Substitutions in a nanobody against a ribonuclease P protein

The target was the ribonuclease P protein component from Eubacteriales.

Target sequence: MERLKKNYQYQYVYKNGVSASDKYFTVIAAKSGGGPRFGFSVSKKYGKAVARNRLRRRLKECCRLLSPCIRAGFAFVVIPHAPAEDFSEIKKSLTALFKRHKAWIGEECES

Starting nanobody, numbered sequentially along the chain: DVQLVESGGGLVQPGGSLRLSCAASESISGIPRLAWYRQGPGEQRELVAVIVGRFFDDYADSVKGRFTISRDNAKNMVYLLMSNLRPEDTAVYYCNRDPPNPWGQGTQVTVSS

The two are predicted to dock like this:
């Protein structure tokens, strides 16, 4: 799974991207060569450092699992805005958001 | 399309403060992402600040720690509070939502002694 590493990559997605949101997340998606690439922006207002780091790890794992089903040519920033502790709910939410971005490529990935 | 009208620009001394306002033609409560941009003389339009939902905000490195974006959904307004202004902050400032959406006229900020 490719990651956004530097601030200018995040700023590119903020500047050029289109947002989709649900109860748990906003996913901003921008056209970008290669990829898919993923960034994770967890606000300090979300919670304490331990909780933020746990969520970040779960989001990374979820996007790693979904990555084979996501179209190349996109960079994404995932922004949580409500508590989401159940991995299956995270996976369901992110899958729906990637589909709304028209970034989902595989029926075999929809189990 | 959402029409966005920027205001609050002006001439300010280095180190000064200014608050920009952005009035939207439609309710912004359903708009997940709003942002401020600027374009200096001979430069490309650049992202300055973004607000996503109620509490996530992020900033270009050049303004981090000096600028604050906020939104007031009840008043249908987006704001940019600028402090410790520098000559390089001189630009026309715009607010907008996700592209595509028309740009407003912008509001000129000039930082000069």
């Amino acid at each position: 799974m490719e990651r956004l590493k530097k601030n200018y990559q995040y700023q590119y997605v903020y500047k050029n991207g289109v947002s989709a949101s649900d109860k748990y997340f906003t996913v901003i998606a921008a056209k970008s060569g290669g990829g898919p690439r993923f960034g994770f922006s967890v606000s300090k207002k979300y919670g304490k450092a331990v909780a933020r780091n746990r969520l970040r790890r779960r989001l990374k794992e979820c996007c790693r699992l979904l990555s084979p089903c996501i179209r190349a040519g996109f960079a994404f920033v995932v922004i949580p805005h409500a508590p989401a502790e159940d991995f299956s709910e995270i996976k369901k939410s992110l899958t729906a958001l990637f589909k709304r971005h028209k970034a989902w490529i595989g029926e075999e990935c929809e189990s | 399309d959402v029409q966005l009208v920027e205001s609050g620009g002006g001439l300010v001394q280095p180190g000064g403060s200014l608050r920009l306002s952005c009035a939207a033609s439609e309710s912004i409560s359903g708009i997940p992402r709003l942002a401020w941009y600027r374009q200096g003389p001979g430069e490309q339009r650049e992202l300055v600040a973004v607000i996503v939902g109620r509490f996530f905000d992020d900033y270009a490195d050049s303004v981090k720690g000096r600028f604050t974006i906020s939104r007031d959904n009840a008043k249908n307004m987006v704001y940019l509070l600028m402090s410790n202004l520098r000559p390089e902050d001189t630009a026309v400032y715009y607010c907008n939502r996700d592209p595509p959406n028309p740009w407003g006229q912008g509001t000129q900020v000039t930082v000069s002694s």

All structures and outcomes below were computed by a structure prediction model rather than measured, so real binding may differ.

Round 1 put leucine in place of Phe56, in the binder's CDR2 loop, and computed binding went down sharply. The phenyl ring had rested against target Tyr14, Ser41, Ser43 and Ile79. Leucine reached only Ser41 and Ile79, which suggested that it was too small to span this surface. A new backbone hydrogen bond from binder Phe55 to target Ser43 did not compensate.

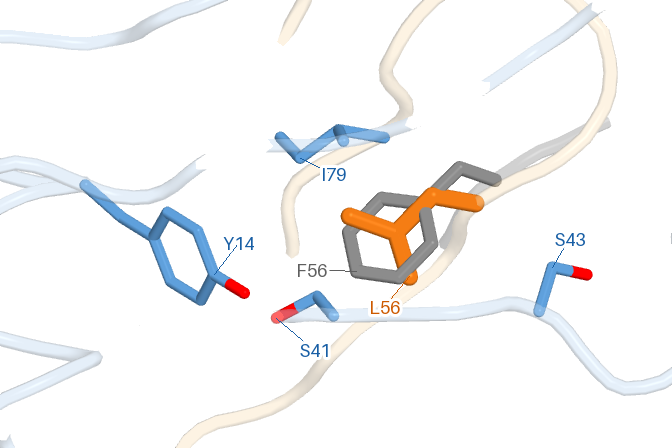
Leucine in place of Phe56, with the old side chain gray, the new one orange, and target Tyr14, Ser41, Ser43 and Ile79 blue. In every panel, a dashed line is a polar contact in that particular model; the text follows the consensus of the predictions, so the two can differ.

Round 2 put leucine in place of both Ile28 in CDR1 and Phe55 in CDR2. Predicted binding was stronger, and this became the running best. Phe55 had lain against target Lys45; leucine kept that contact, added His81 and made a backbone hydrogen bond to Ser43. Binder Pro32 also met target Ser21. Binder position 28 had no lasting contact before or after, so Leu55 was the likelier contributor, though it was not tested alone.

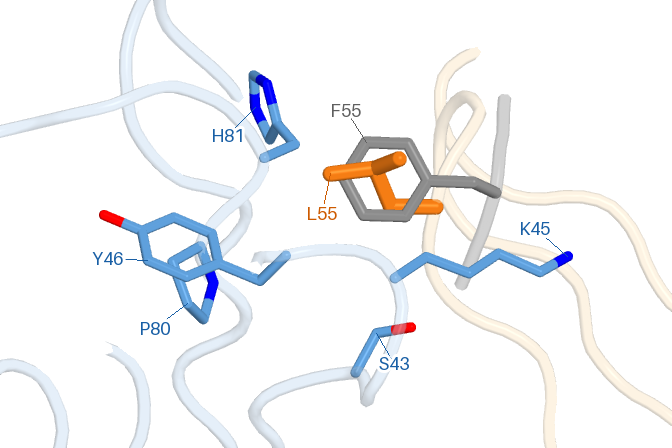
Leucine in place of Phe55, with target Ser43, Lys45, Tyr46 and His81.

Round 3 tried leucine in place of Phe56 on the new running best, and predicted binding was much weaker. Leucine held target Ser41, Ser43 and Ile79 but again missed Tyr14, while binder Pro32 left target Ser21. The repeated loss pointed to the value of aromatic packing against Tyr14.

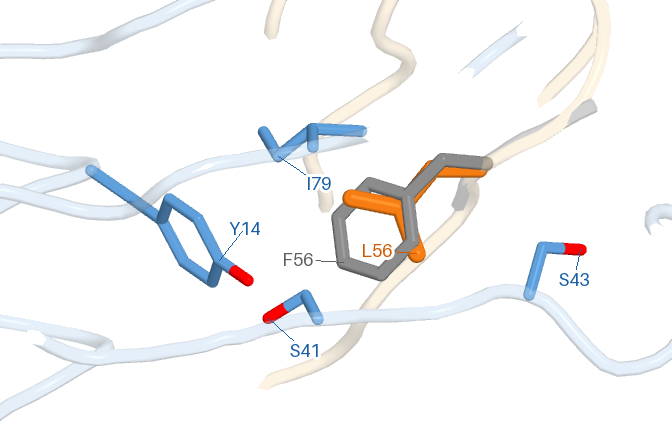
Leucine in place of Phe56, with target Tyr14, Ser41, Ser43 and Ile79.

Round 4 combined isoleucine in place of Phe56 with tryptophan in place of Asp58. Computed binding fell steeply, and the nanobody could not be placed reliably. Both original residues had touched target Tyr14, the aspartate also through a hydrogen bond. Removing one ring while adding a larger one nearby may have spoiled that fit.

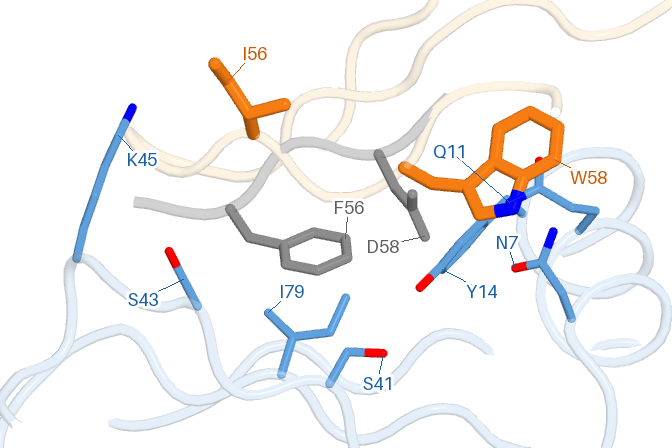
Isoleucine at 56 and tryptophan at 58, overlaid on the earlier pose, with target Gln11, Tyr14 and Ile79.

In round 5, with arginine in place of Pro100 in CDR3, computed binding went up, and the substitution was kept. Proline had made no stable contact, whereas the long arginine side chain reached target Val18. Binder Tyr37 gained packing and a hydrogen bond at target Lys15, and binder Asp57 formed a salt bridge with target Lys45, although binder Asp98 let go of target Ser19. The benefit may therefore have come from a wider resettling of the interface.

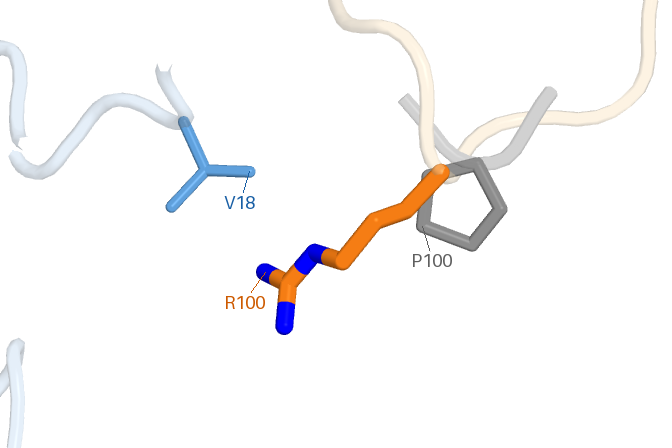
Arginine in place of Pro100, with target Val18.

Round 6 introduced proline in place of Arg54 and glutamate in place of Asp98. Predicted binding was weaker. Arg54 had only grazed target Lys45, and proline met His81 instead. In CDR3, the longer glutamate merely brushed target Gly17, Val18 and Ser19, where aspartate had sat against Val18. Either that looser fit or a stiffer CDR2 could have been responsible.

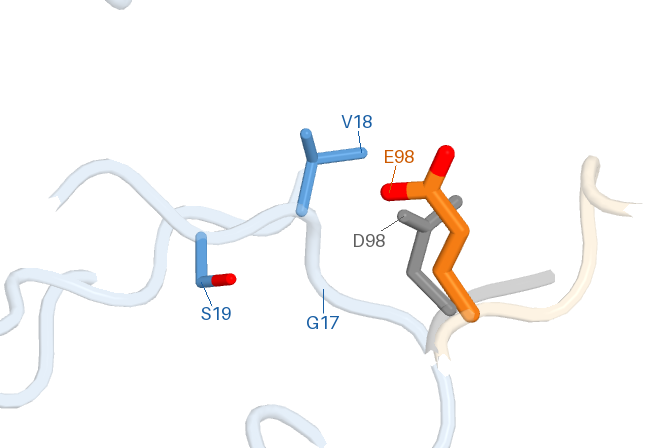
Glutamate in place of Asp98, with target Gly17, Val18 and Ser19.

Round 7, with lysine in place of Arg54 and serine in place of Asn101, left computed binding about level, and the running best stood. Lysine skimmed target Lys45 as arginine had, and binder position 101 still had no steady partner. A backbone hydrogen bond from binder Arg45 to target Lys15 disappeared at little apparent cost.

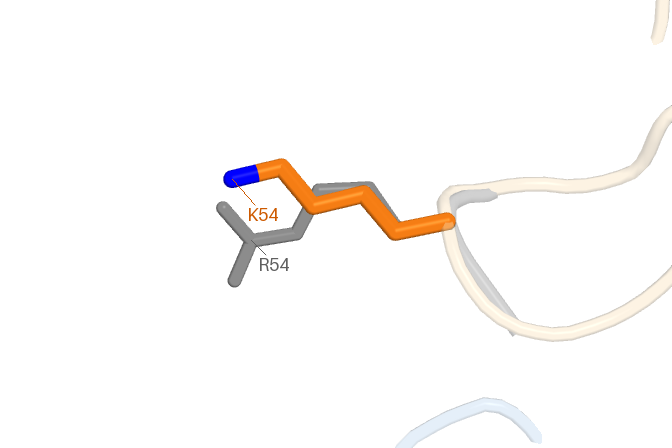
Lysine in place of Arg54, with no target residue near enough to draw.

Round 8 placed two substitutions in CDR2, leucine in place of Val50 and tyrosine in place of Val52. Predicted binding was far weaker, with no dependable arrangement of the complex. Val50 had touched target Tyr14, and Val52 the strand residues Thr26 and Ile79. There was probably too little room for one or both larger side chains.

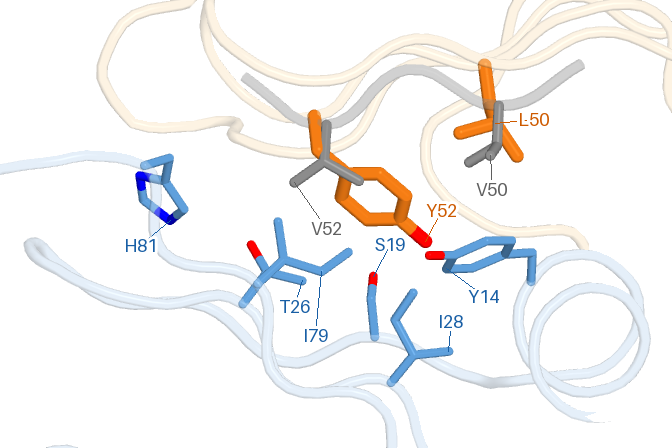
Leucine at 50 and tyrosine at 52, with target Tyr14, Thr26 and Ile79.

Round 9 tested tryptophan in place of Phe56. Predicted binding was essentially unchanged, so phenylalanine stayed. The indole kept the same partners, including target Tyr14, and added a hydrogen bond to Ser41, which supported a need for an aromatic ring here. Losses elsewhere may have offset the new bond: binder Arg45, Leu55 and Asp57 lost their respective interactions with target Lys15, His81 and Lys45.

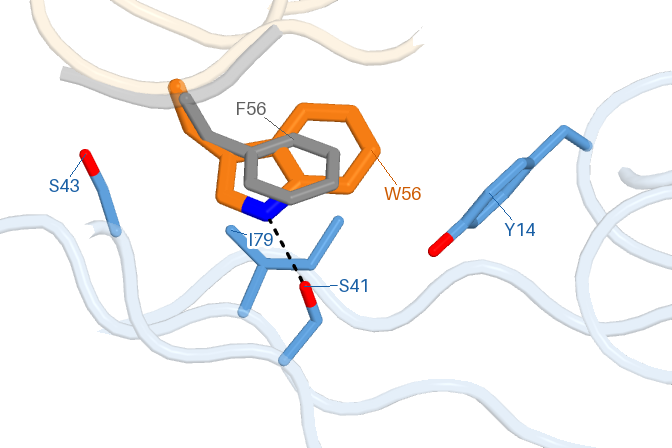
Tryptophan in place of Phe56, with target Tyr14, Ser41, Ser43 and Ile79.

Round 10 used proline in place of Leu55 and glutamine in place of Asp57, and computed binding dropped a long way. No trustworthy pose emerged. Leu55 had touched target Lys45, Tyr46 and His81 and bonded to Ser43 through its backbone, which proline could have distorted. Glutamine, meanwhile, lacked the charge for the salt bridge to Lys45.

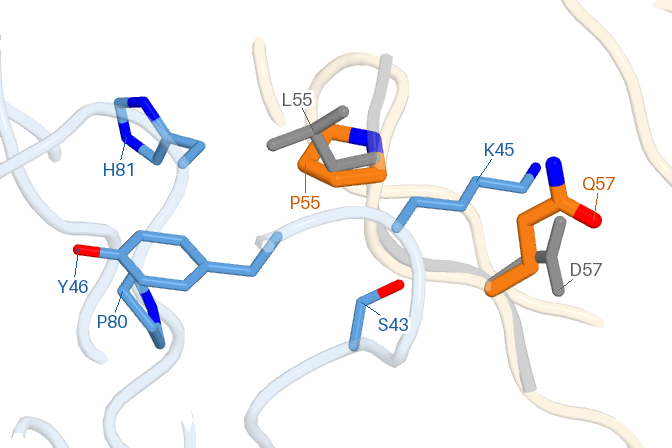
Proline at 55 and glutamine at 57, overlaid on the earlier pose, with target Ser43, Lys45, Tyr46 and His81.

With tryptophan in place of Arg100 in round 11, predicted binding was much weaker and the nanobody's position became uncertain. Arginine had lain against target Val18, but proline had been tolerated without that contact. The bulky, rigid indole was thus a likelier problem than the lost packing alone.

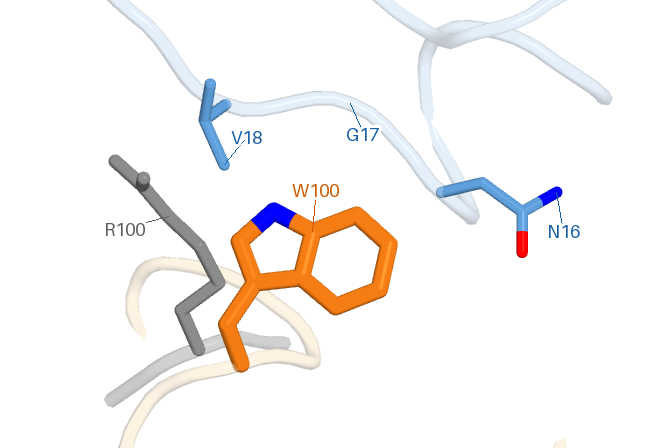
Tryptophan in place of Arg100, overlaid on the earlier pose, with target Asn16, Gly17 and Val18.

Round 12 paired leucine in place of Arg33 in CDR1 with glutamate in place of Pro99 in CDR3. Computed binding went down heavily. Leucine kept target Ser19 and added Ile28, but gave up arginine's hydrogen bond to the Tyr14 backbone. Glutamate scarcely reached target Asn16, where proline had rested. Binder Tyr37 also lost target Lys15, and binder Asp98 lost target Val18, perhaps because the proline had held CDR3 in shape.

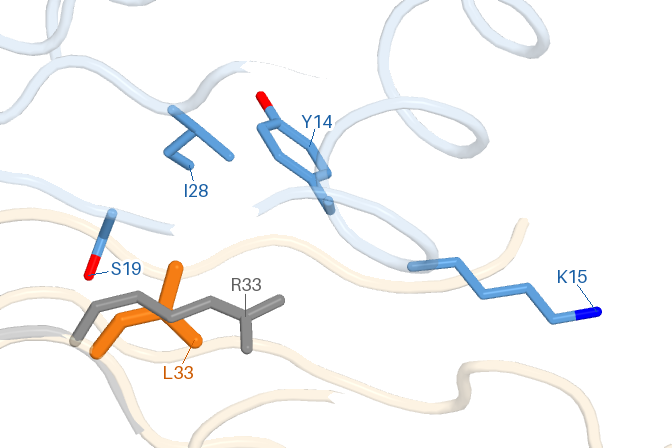
Leucine in place of Arg33, with target Tyr14, Lys15, Ser19 and Ile28.

In round 13, glycine in place of Asp57 and isoleucine in place of Asp98 made predicted binding far weaker, leaving no credible pose. The aspartates had supplied the salt bridge to target Lys45 and a contact with target Val18. Glycine removed the charge and may have loosened CDR2, while branched isoleucine may have fitted poorly, but their effects could not be separated.

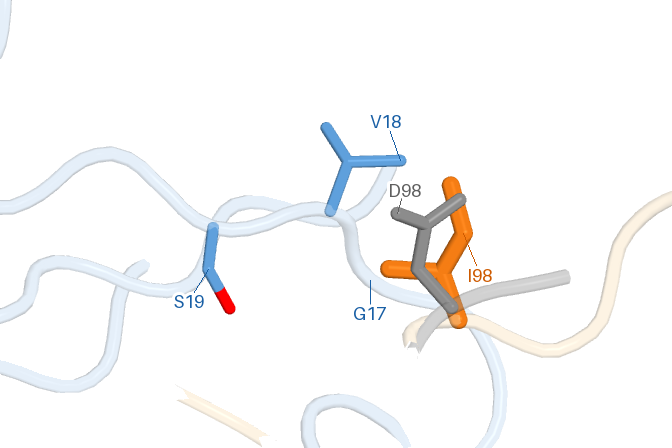
Isoleucine in place of Asp98, overlaid on the earlier pose, with target Gly17, Val18 and Ser19.

Round 14 put serine in place of Pro32 and methionine in place of Arg33. Computed binding went up, and both CDR1 substitutions entered the running best. Serine exchanged proline's contact with target Ser21 for a hydrogen bond to Thr26. Methionine lost the bond to the target's Tyr14 backbone but spread across Val18, Ser19 and Ile28, a largely nonpolar patch that plausibly suited its flexible chain. That bond was evidently dispensable, so its loss alone was unlikely to explain round 12.

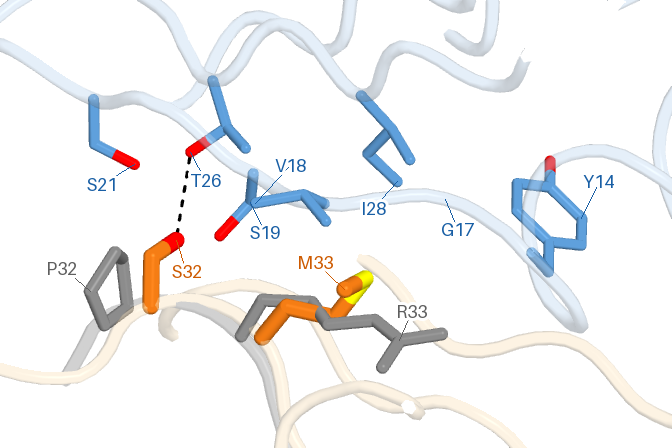
Serine at 32 and methionine at 33, with target Val18, Ser19, Thr26 and Ile28.

Round 15 brought glutamine in place of Asp57 and arginine in place of Asp98, and predicted binding weakened greatly. The salt bridge to target Lys45 dwindled to a glancing contact, and arginine left Val18 to hover near Lys15, Gly17 and Ser19. Binder Met33 and Tyr37 lost target Val18 and Lys15, respectively. Removing two negative charges and adding a positive one probably suited this basic target poorly.

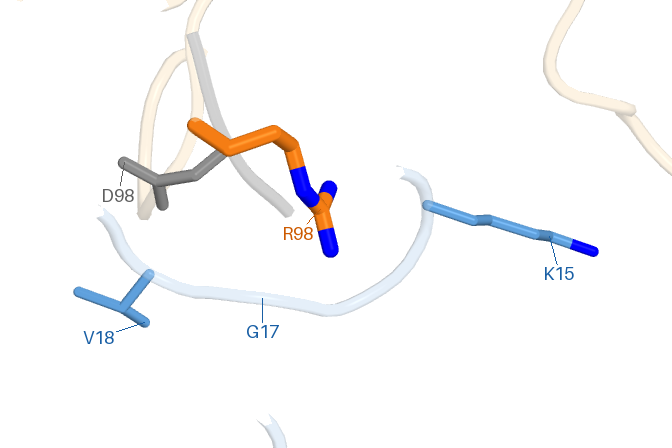
Arginine in place of Asp98, with target Lys15, Gly17 and Val18.

Round 16 tried arginine in place of Ser32 and glutamate in place of Asp98. Computed binding was far lower. Arginine traded the hydrogen bond to target Thr26 for contact with Ser21. Glutamate still touched target Val18, but binder Met33 and Arg100 no longer did, as though the longer side chains had displaced their neighbours.

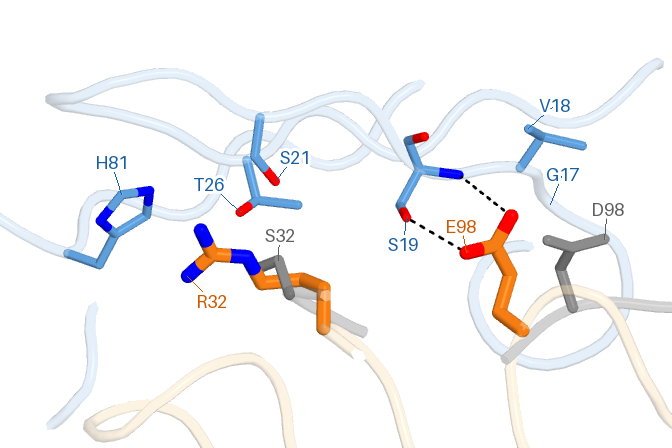
Arginine at 32 and glutamate at 98, with target Val18, Ser21 and Thr26.

Leucine in place of Asp58, in round 17, sent computed binding sharply down. Leucine lay against target Tyr14 just as aspartate had, so the local contact did not explain the result. Binder Met33, Tyr37 and Val50 lost packing with target Val18, Lys15 and Tyr14, respectively, hinting that the nanobody had shifted.

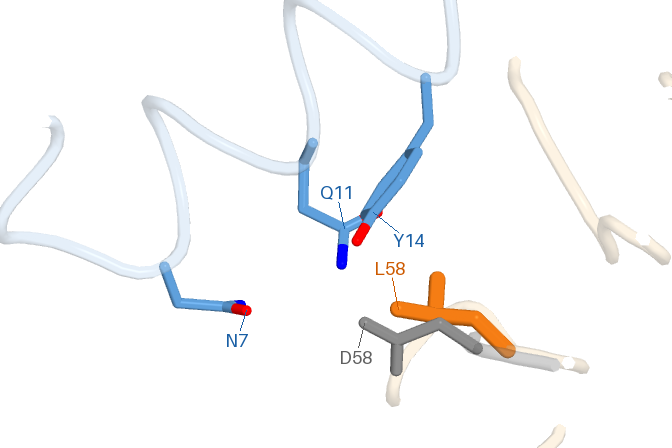
Leucine in place of Asp58, with target Asn7, Gln11 and Tyr14.

Round 18 combined isoleucine in place of Leu55 with arginine in place of Phe56, and predicted binding was much weaker. Isoleucine kept most of leucine's contacts but missed target Tyr46. Arginine hydrogen bonded to target Ser41 yet lost Tyr14, echoing the earlier leucine variants at 56, and probably brought an unwelcome charge beside Ile79. Binder Met33 and Tyr37 again parted from target Val18 and Lys15.

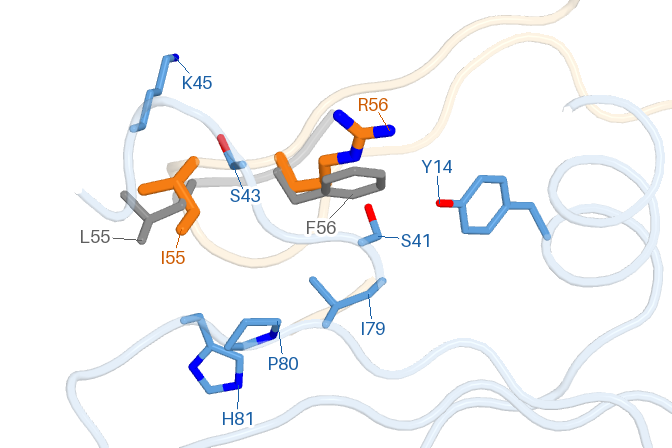
Isoleucine at 55 and arginine at 56, with target Tyr14, Ser41, Lys45 and Ile79.

Round 19 put methionine in place of Phe56 and lysine in place of Asp98. Computed binding fell far below the running best, and the complex had no reliable geometry. Plausible causes were the missing ring between target Tyr14 and Ile79, the reversed charge near Val18, or both.

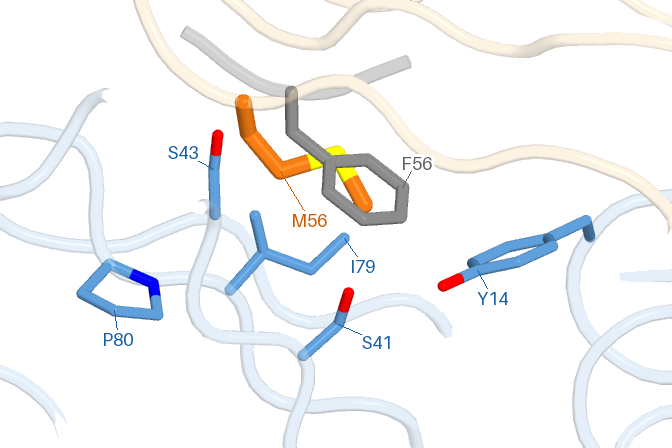
Methionine in place of Phe56, with target Tyr14, Ser41, Ser43 and Ile79.

The overall best was the design from round 14, carrying Leu28, Ser32, Met33, Leu55 and Arg100. Its predicted binding was far stronger than that of the starting nanobody, and its interface was modelled with confidence.

Final sequence: DVQLVESGGGLVQPGGSLRLSCAASESLSGISMLAWYRQGPGEQRELVAVIVGRLFDDYADSVKGRFTISRDNAKNMVYLLMSNLRPEDTAVYYCNRDPRNPWGQGTQVTVSS

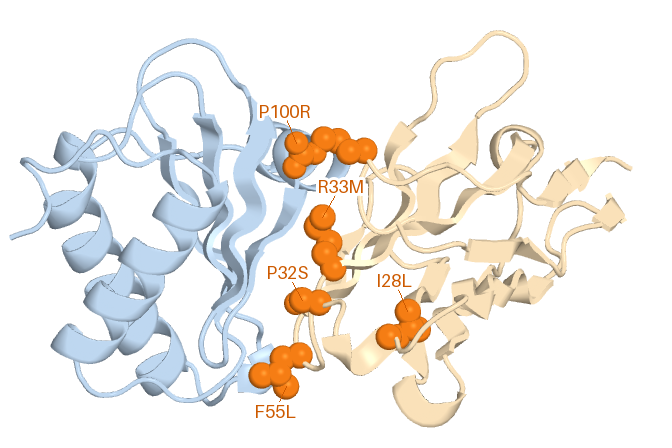
The final complex, with the target pale blue, the binder pale orange and the side chains that differ from the start as orange spheres.

The predictions favored a binder that surrounded the target's helical Tyr14 and covered the nearby strands. In CDR2, that meant an aromatic ring at 56, phenylalanine or tryptophan, bridging target Tyr14 and Ile79, along with small valines at 50 and 52 and aspartate at 58. Binder Leu55 and Asp57 engaged the region around target Lys45 through packing and charge, while framework Tyr37, Arg45 and Leu47 held target Lys15. Along the strands, the favored combination was binder Ser32 bonded to target Thr26, with binder Met33, Asp98 and Arg100 gathered around target Val18.

The predictions disfavored leucine at 56 or 58 and tryptophan at 100, each tested alone. Paired substitutions argued, less directly, against other nonaromatic residues at 56, extra bulk at 50 and 52, loss of the negative charge at 57, and replacing Asp98 or Pro99.